# Designing a minibinder for yeast thioredoxin

The target is a cytoplasmic thioredoxin from Saccharomycetales.

Target sequence: MAVTQIFSLPDFNEAITQKGVVVLDFYSPICAPCEVVSPLYEKLSQKYPDAKFYKINGYEEPGSSMQASINVVWWPTFVILVDGQEQWRAKIPNPPQQFPTQELDDNLSKIFS

Starting 84-residue minibinder: GVPVQVAVKGRRIFVQVDAPDGAAPAKADADDLDGNTLTIDVDAVNEDTNERIPTRITLTFDGDDADVTIRNDNRTYSARVRVQ

This is the structural model for those sequences.
């Protein structure tokens, strides 16, 4: 499985401070745009095997505290970090665009180019 | 209009708002309803400044729709949305 779900604050802190490229998907289980992006996010994790892809359920604790700690305020939100430094984030609107992970893909492509 | 999403699944209620001076997700439970009306107090975040802004979100359910009011010390925003 290429996408790892984070369930604890220690695992979150470890994930966001590690070296390399980290991608986060903050989601909610009662979020229609989140359901649309989930399979697309999974496909991107396969396309970029040198990045570590995580997902966080921000609707429940401790995920709510994780997303608050980096001021994520919308579901779904994608975040890219490189060597512990945030490079990019985006909110996905409701309804989502036709290719709602395209900007994420473009940013990852630029990083690995 | 102000981007707003309202969803209900079982007894869980969720709203998220993206007002010009702050954005927030918020959650509530059907037990929090007073008639058709629900009020949630959250700290919205200005994404440009990271400032936290105390915000009151009021939902009034009307069939398949909800009226949403978003109020802070400075401004009030309104939207009407289809409940998902």
């Amino acid at each position: 499985m290429a996408v790892t779900q984070i369930f604890s604050l220690p695992d979150f802190n470890e994930a966001i401070t590690q070296k390399g490229v980290v991608v986060l998907d903050f989601y909610s289980p009662i979020c229609a745009p989140c359901e649309v992006v989930s399979p697309l996010y999974e496909k991107l994790s396969q396309k970029y095997p040198d990045a570590k892809f995580y997902k966080i359920n921000g609707y429940e604790e401790p995920g709510s505290s994780m997303q608050a700690s980096i001021n994520v305020v919308w579901w779904p939100t994608f975040v890219i970090l490189v060597d512990g430094q945030e490079q990019w984030r985006a909110k996905i609107p409701n309804p989502p665009q036709q290719f709602p992970t395209q900007e994420l893909d473009d940013n990852l492509s630029k990083i690995f180019s | 209009g102000v981007p707003v999403q309202v969803a209900v699944k079982g007894r869980r209620i969720f709203v998220q708002v993206d007002a010009p001076d702050g954005a927030a997700p918020a959650k509530a439970d059907a037990d929090d309803l007073d008639g058709n009306t629900l009020t949630i107090d959250v700290d919205a975040v200005n994404e440009d400044t990271n400032e936290r802004i105390p915000t009151r979100i009021t939902l009034t359910f009307d069939g398949d729709d909800a009226d949403v009011t978003i109020r802070n010390d400075n401004r009030t925003y309104s939207a009407r949305v289809r409940v998902q």

All structures and outcomes here are predicted by a model, and none comes from an experiment.

## The face around target Tyr59 and Trp75

Trial 1 combines p.Gln16Trp and p.Lys27Val. Binder Gln16 packs against target Trp74 and Trp75 and hydrogen-bonds to the Trp75 backbone, while binder Lys27 rests on target Tyr59 and hydrogen-bonds to its backbone. Predicted binding is much weaker than for the starting design, which remains the running best. No reliable complex emerges. Both backbone bonds are put at risk, so neither mutation can be singled out.

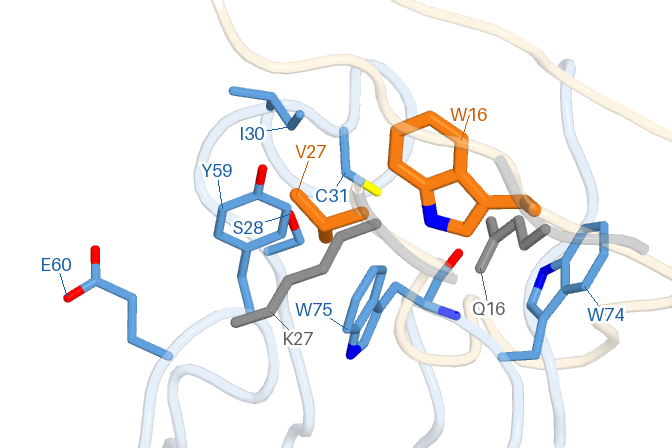
Mutations p.Gln16Trp and p.Lys27Val, overlaid on the earlier pose near target Tyr59, Trp74 and Trp75, with old side chains gray, new ones orange and target residues blue. In every panel, a dashed line is a polar contact in that particular model; only those that persist from model to model count as bonds in the text.

Trial 2 pairs p.Ala23His with p.Arg52Glu. Binder Ala23 sits against target Val73, and Arg52 has no stable contact. The pair is predicted to be severely damaging, and the binding mode becomes uncertain. Histidine may be too bulky beside Val73, though the charge reversal could also contribute.

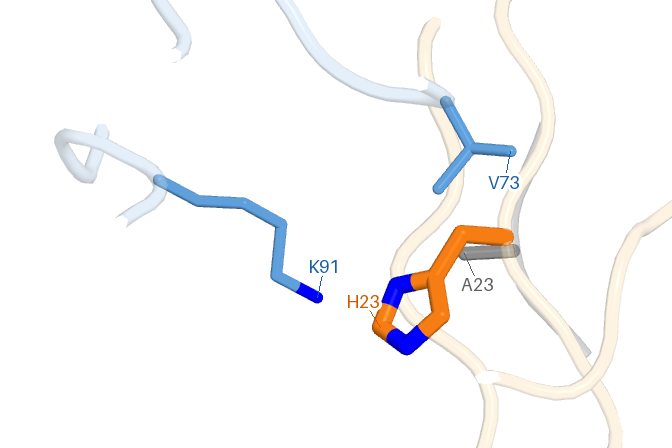
Mutation p.Ala23His, overlaid on the earlier pose near target Val73 and Lys91.

Trial 3 makes p.Lys27Ile, replacing the lysine that packs and hydrogen-bonds at target Tyr59. Predicted affinity decreases. Isoleucine keeps the packing but cannot make the hydrogen bond, and the salt bridge from binder Arg12 to target Glu60 also disappears. Hydrophobic contact alone seems insufficient here.

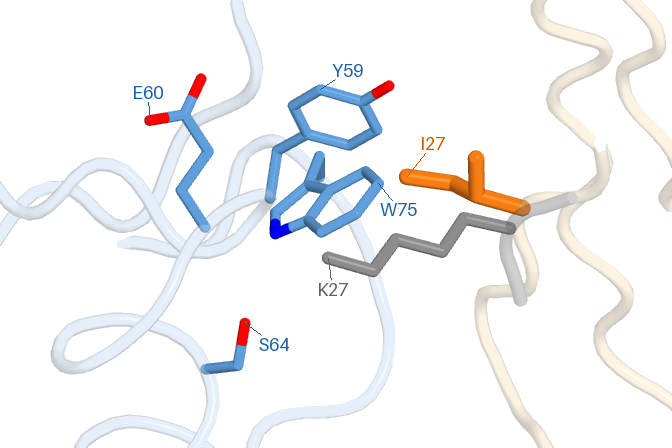
Mutation p.Lys27Ile near target Tyr59 and Glu60.

In trial 4, p.Arg12Phe replaces the binder arginine that lies against target Tyr59 and pairs with Glu60. This is computed to be unfavorable. Phenylalanine forms no salt bridge and only grazes Tyr59, suggesting that the site suits a long, flexible, positive side chain.

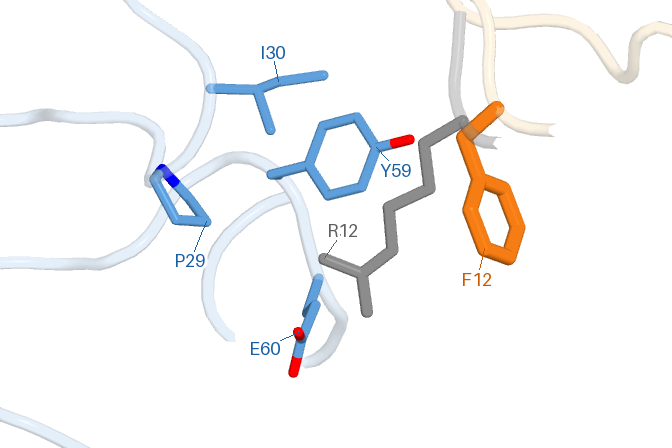
Mutation p.Arg12Phe near target Tyr59 and Glu60.

Trial 5 tests p.Gln16Tyr, at the binder glutamine that meets target Trp74 and Trp75. Predicted binding is far weaker, and the model finds no dependable placement. A rigid ring probably cannot fit against the tryptophans while reproducing the amide's bond to the backbone.

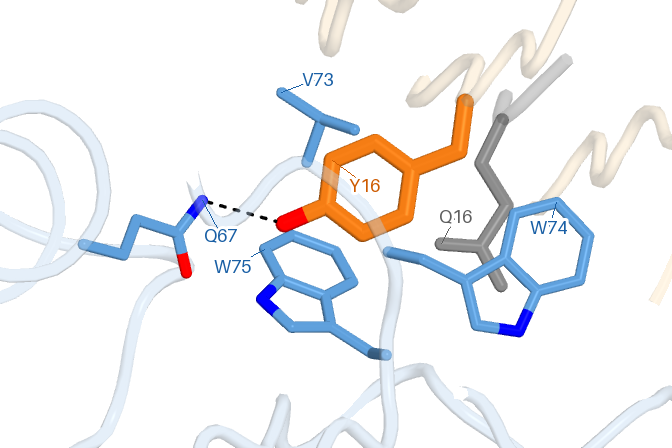
Mutation p.Gln16Tyr near target Trp74 and Trp75.

## The edge at target Pro33 and Asn94

Trial 6 introduces p.Gln5His in the binder's first strand, where glutamine touches target Asn94. The mutation is predicted to boost binding and enters the running best. His5 hydrogen-bonds to Asn94 and packs on both it and target Pro33. Binder Arg12 also reaches target Ile30, and the binder's Ile13 backbone bonds to target Tyr59. A compact polar ring likely suits this spot because it offers a flat face to proline and a partner to asparagine.

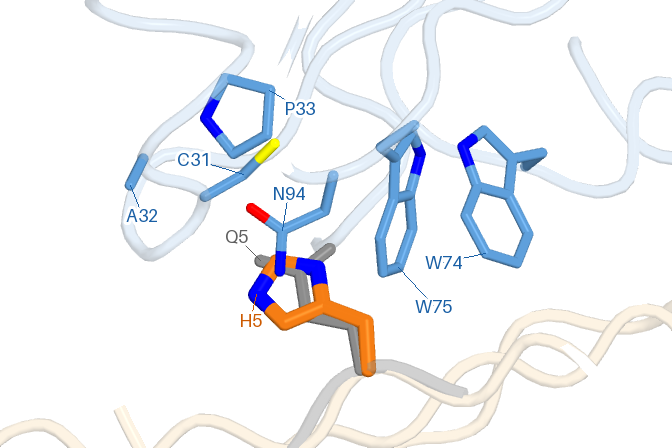
Mutation p.Gln5His near target Pro33 and Asn94.

Trial 7 combines p.His5Tyr with p.Glu47Phe. Binder His5 contacts target Pro33 and Asn94, while binder Glu47 touches target Val73 and forms a salt bridge with Lys91. Predicted affinity decreases sharply. Tyr5 keeps the packing but bonds to the target's Ala32 backbone instead of Asn94, and Phe47 retains only Val73. Hydrogen bonds from binder Ile13 and Gln84 vanish too. Either mutation could be responsible.

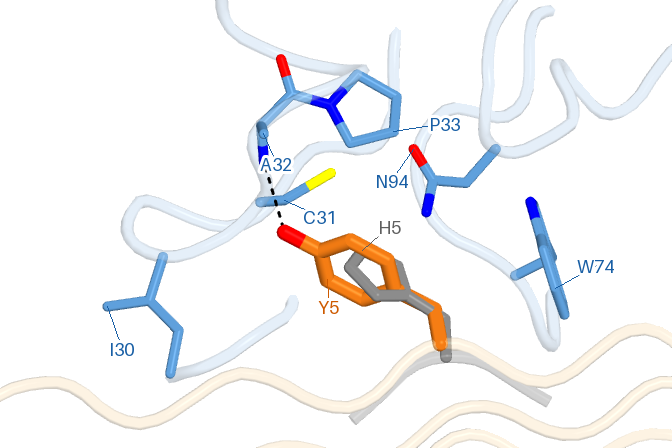
Mutation p.His5Tyr near target Ala32, Pro33 and Asn94.

Trial 8 applies p.His5Gln, removing the ring at target Pro33 and Asn94, and p.Asp43Glu, at a binder position with no lasting contact. The combination is computed to be unfavorable. Gln5 touches only Asn94, the Ile13 backbone bond is lost, and Glu43 stays clear of the target. This mirrors trial 6, making the reversion the likelier cause.

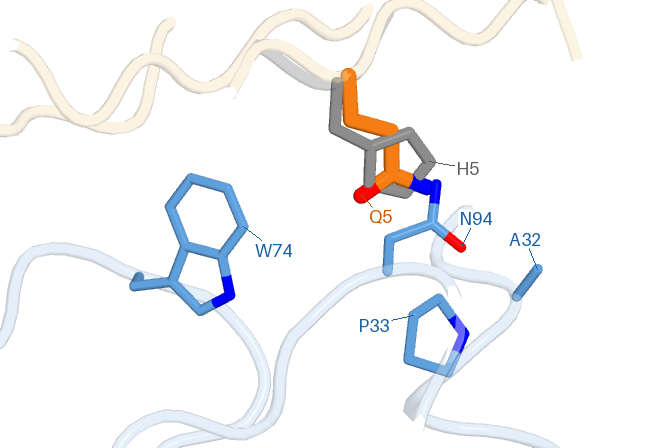
Mutation p.His5Gln near target Pro33 and Asn94.

## Target Val73, Trp74 and their surroundings

Trial 9 brings together p.Pro25Ile, p.Thr39Val and p.Asp43Glu. Binder Pro25, in the third strand, packs on target Val73 and Trp75; the other two make no steady contact. Predicted binding is much stronger, and all three join the running best. Ile25 adds target Trp74 to its contacts. Binder Lys27 gains target Ser64 and Trp75, although the Ile13 backbone bond goes. Isoleucine favors strands and plausibly fills this hydrophobic patch better, but Val39 and Glu43, still away from the target, may help through the fold.

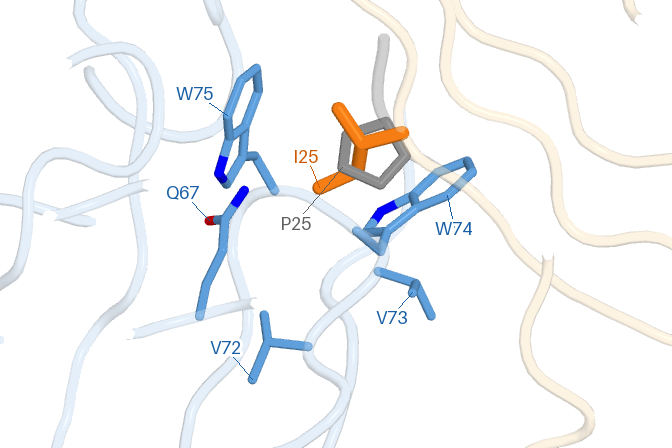
Mutation p.Pro25Ile near target Val73, Trp74 and Trp75.

Trial 10 makes p.Asp18Arg, where the binder aspartate packs on target Trp74 and pairs with Lys91. The reversal is predicted to be tolerated, leaving the running best unchanged. Arg18 packs on both residues despite the nearby like charge, and binder His5 now touches Trp74. Extra packing may offset the lost salt bridge.

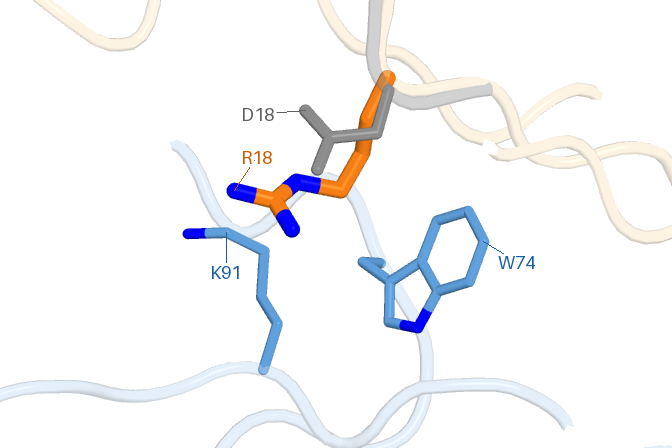
Mutation p.Asp18Arg near target Trp74 and Lys91.

Trial 11 pairs p.Pro3Glu with p.His5Gln. Binder Pro3, in a loop, only brushes target Trp74, and His5 engages target Pro33 and Asn94. Together the mutations are predicted to diminish binding. Glu3 skims target Trp74 and Pro93, Gln5 keeps only its Asn94 packing, and binder Lys27 leaves target Trp75. Losing histidine probably accounts for some of the cost.

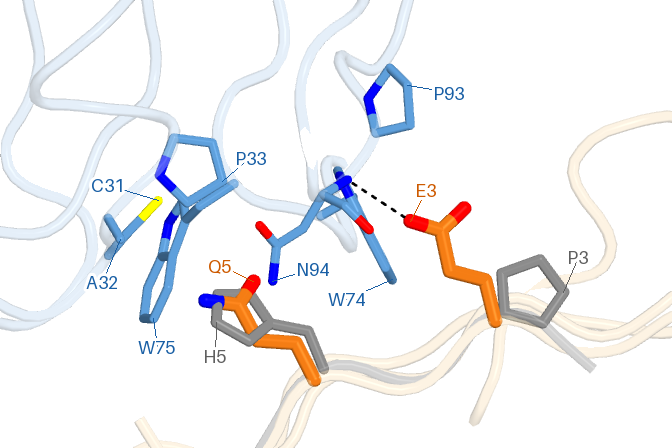
Mutations p.Pro3Glu and p.His5Gln near target Pro33, Trp74, Pro93 and Asn94.

Trial 12 isolates p.Pro3Glu, at that same light contact with target Trp74. Predicted affinity decreases steeply. Glu3 packs on Trp74, but binder His5 also shifts onto it, giving up target Pro33 and the Asn94 hydrogen bond. Binder Lys27 again loses Trp75. Proline's rigidity may help position the first strand, so a residue can matter while making little contact itself.

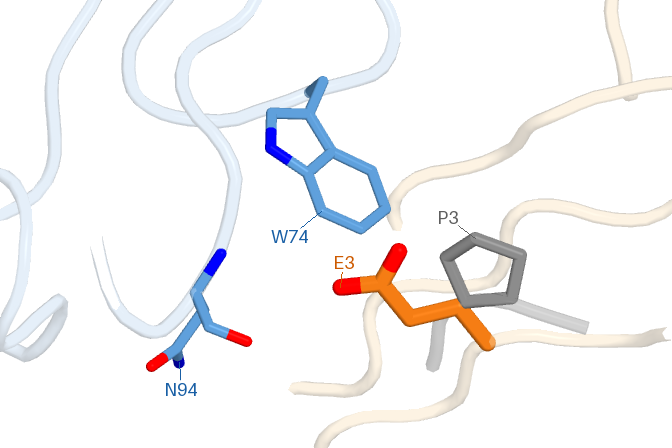
Mutation p.Pro3Glu near target Trp74 and Asn94.

Trial 13 combines p.Pro3Glu and p.His5Gln, at the residues facing target Trp74, Pro33 and Asn94, with p.Thr60Val, at a binder position off the interface. The set is computed to be strongly unfavorable. Glu3 packs on Trp74, Gln5 touches only Asn94, and Lys27 leaves Trp75. Val60 makes no stable contact, and the contacts do not explain why the drop exceeds that in trial 11.

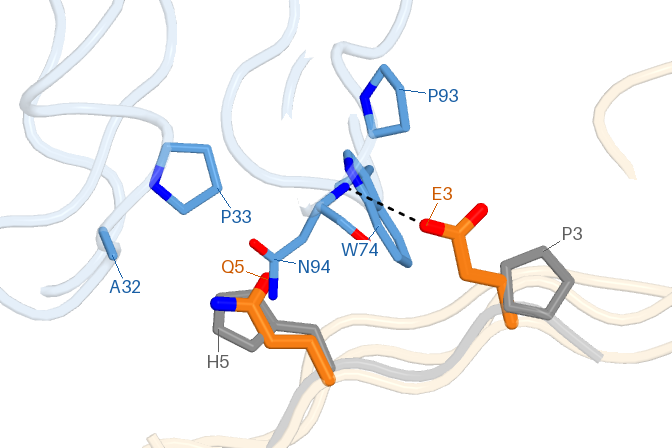
Mutations p.Pro3Glu and p.His5Gln near target Pro33, Trp74 and Asn94.

Trial 14 makes p.His5Trp, p.Ile25Phe and p.Val45Phe. Binder His5 meets target Pro33 and Asn94, Ile25 covers target Val73 through Trp75, and Val45 lies against target Asn71 and Val73. The trio is predicted to be highly damaging, with no well-defined complex. The larger rings may overcrowd the interface, though their individual effects cannot be separated.

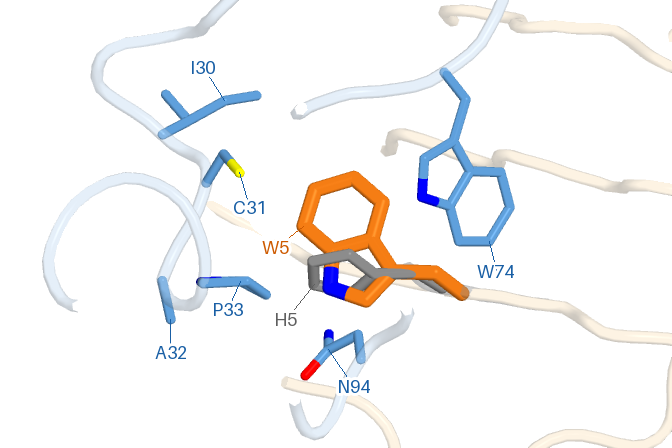
Mutation p.His5Trp near target Pro33, Trp74 and Asn94.

## The binder's framework and the region around target Asn71

Trial 15 introduces p.Ala30Pro in a binder loop and p.Val42Thr in the fourth strand, neither position in steady contact with the target. The pair is predicted to be advantageous and joins the running best. The new residues also stay off the interface. However, binder Ala7 gains target Ile30, binder Phe14 gains target Tyr59, and the Ile13 backbone bond returns, while Lys27 releases Ser64 and Trp75. A stiffer loop or altered strand may reseat the binder, but neither mutation is tested alone.

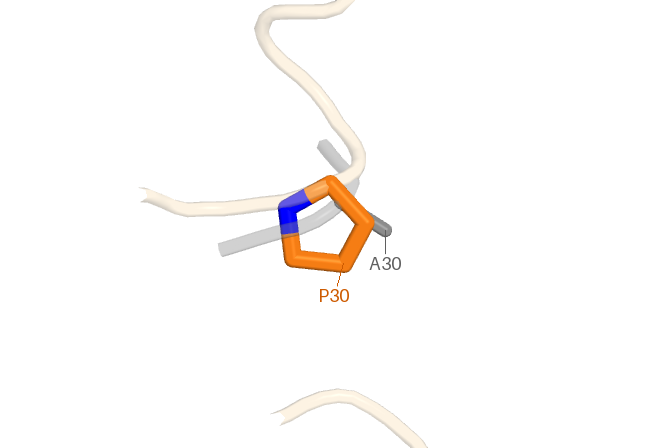
Mutation p.Ala30Pro, with no target residue close enough to be drawn.

In trial 16, p.Asn50Gly removes a binder side chain that hydrogen-bonds to target Asn71. Predicted binding is essentially unchanged, and the mutation is not kept. Gly50 makes no lasting contact, and binder Arg52 loses its bond to the target's Ala68 backbone. These bonds may be worth little because water can replace them.

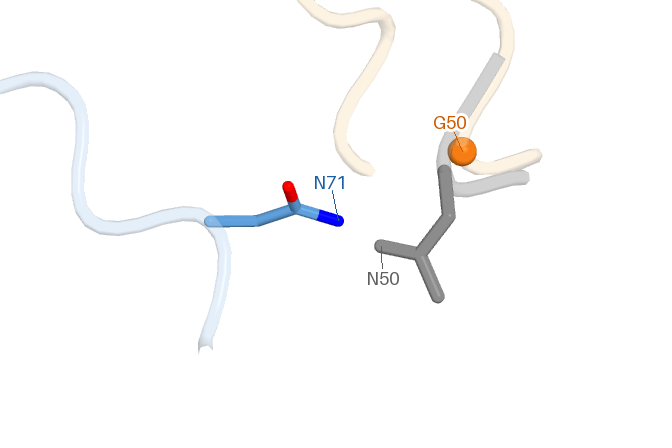
Mutation p.Asn50Gly near target Asn71.

## The backbones of target Trp75 and Ala68

Trial 17 makes p.Gln16Arg, replacing the binder amide that lies along target Trp74 and bonds to the Trp75 backbone. It is predicted to diminish binding greatly, and no trustworthy pose results. Arginine can donate hydrogen bonds, but like tyrosine and tryptophan it is larger than glutamine. The site appears to demand a precise size and bonding geometry.

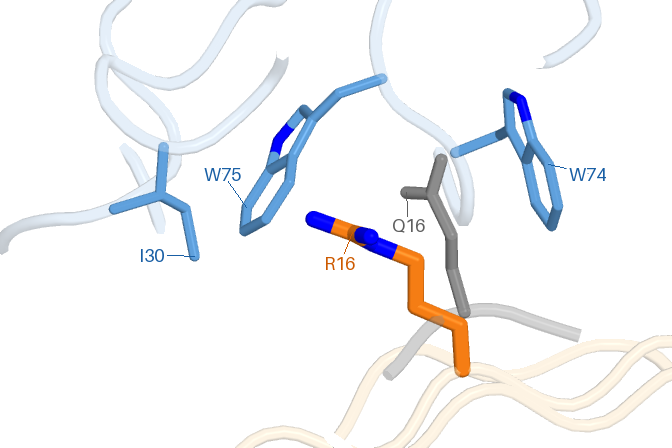
Mutation p.Gln16Arg near target Trp74 and Trp75.

Trial 18 tests p.Arg52Gln. In the running best, binder Arg52 hydrogen-bonds to target Asn71 and the Ala68 backbone. The change is computed to be neutral and is not carried forward. Gln52 only grazes Asn71, which suggests that arginine's bonds contribute little.

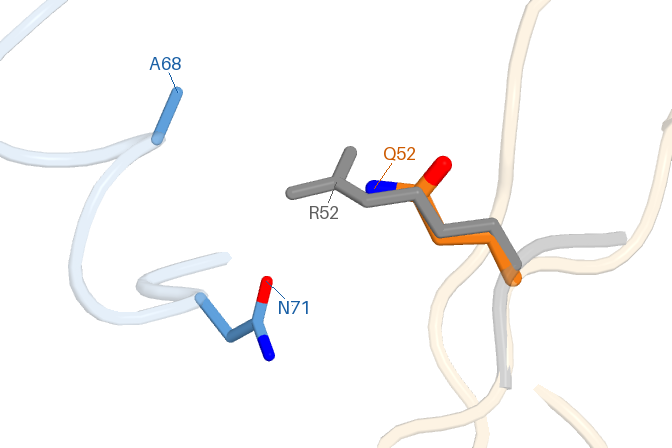
Mutation p.Arg52Gln near target Ala68 and Asn71.

Trial 19 applies p.Arg52Asn to the same binder partner of target Ala68 and Asn71. It is predicted to be tolerated without gain, so arginine stays. Asn52 has no stable target contact, again suggesting that this position is dispensable.

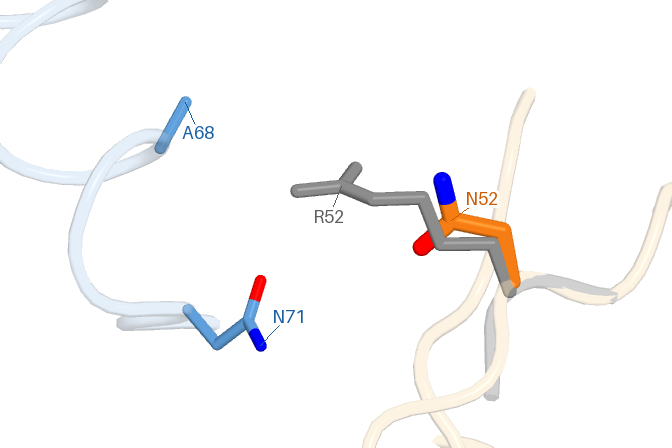
Mutation p.Arg52Asn near target Ala68 and Asn71.

## The whole interface

The overall best design comes from trial 15 and carries p.Gln5His, p.Pro25Ile, p.Ala30Pro, p.Thr39Val, p.Val42Thr and p.Asp43Glu. Its predicted binding is much stronger than the starting design's, and its interface is modelled with confidence.

Final sequence: GVPVHVAVKGRRIFVQVDAPDGAAIAKADPDDLDGNTLVIDTEAVNEDTNERIPTRITLTFDGDDADVTIRNDNRTYSARVRVQ

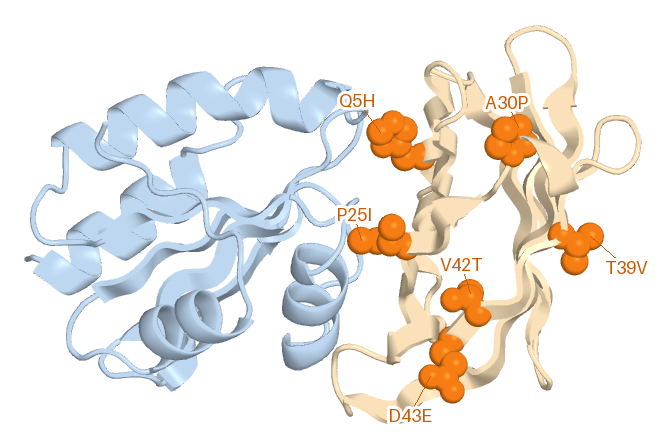
The final complex, with the target pale blue, the binder pale orange and side chains that differ from the start as orange spheres.

The predictions favor a binder that covers the target's hydrophobic surface at Ile30, Tyr59 and Val73 through Trp75, using Phe14 and a branched aliphatic residue such as Ile25. They also favor specific polar partners: binder Gln16 for the Trp75 backbone, Lys27 for the Tyr59 backbone and Arg12 for Glu60. Histidine is preferred at binder position 5, where it packs on target Pro33 and Asn94 even though its hydrogen bond is absent from the final model. Pro3 is worth keeping beside it, whereas binder positions 18, 50 and 52 each tolerate some change.

The clearest things to avoid are larger residues at binder position 16, glutamate at 3, and hydrophobic replacements at 12 or 27. Added bulk at 5, 23, 25, 45 or 47 also warrants caution, although those mutations are predicted to be damaging only as parts of combinations.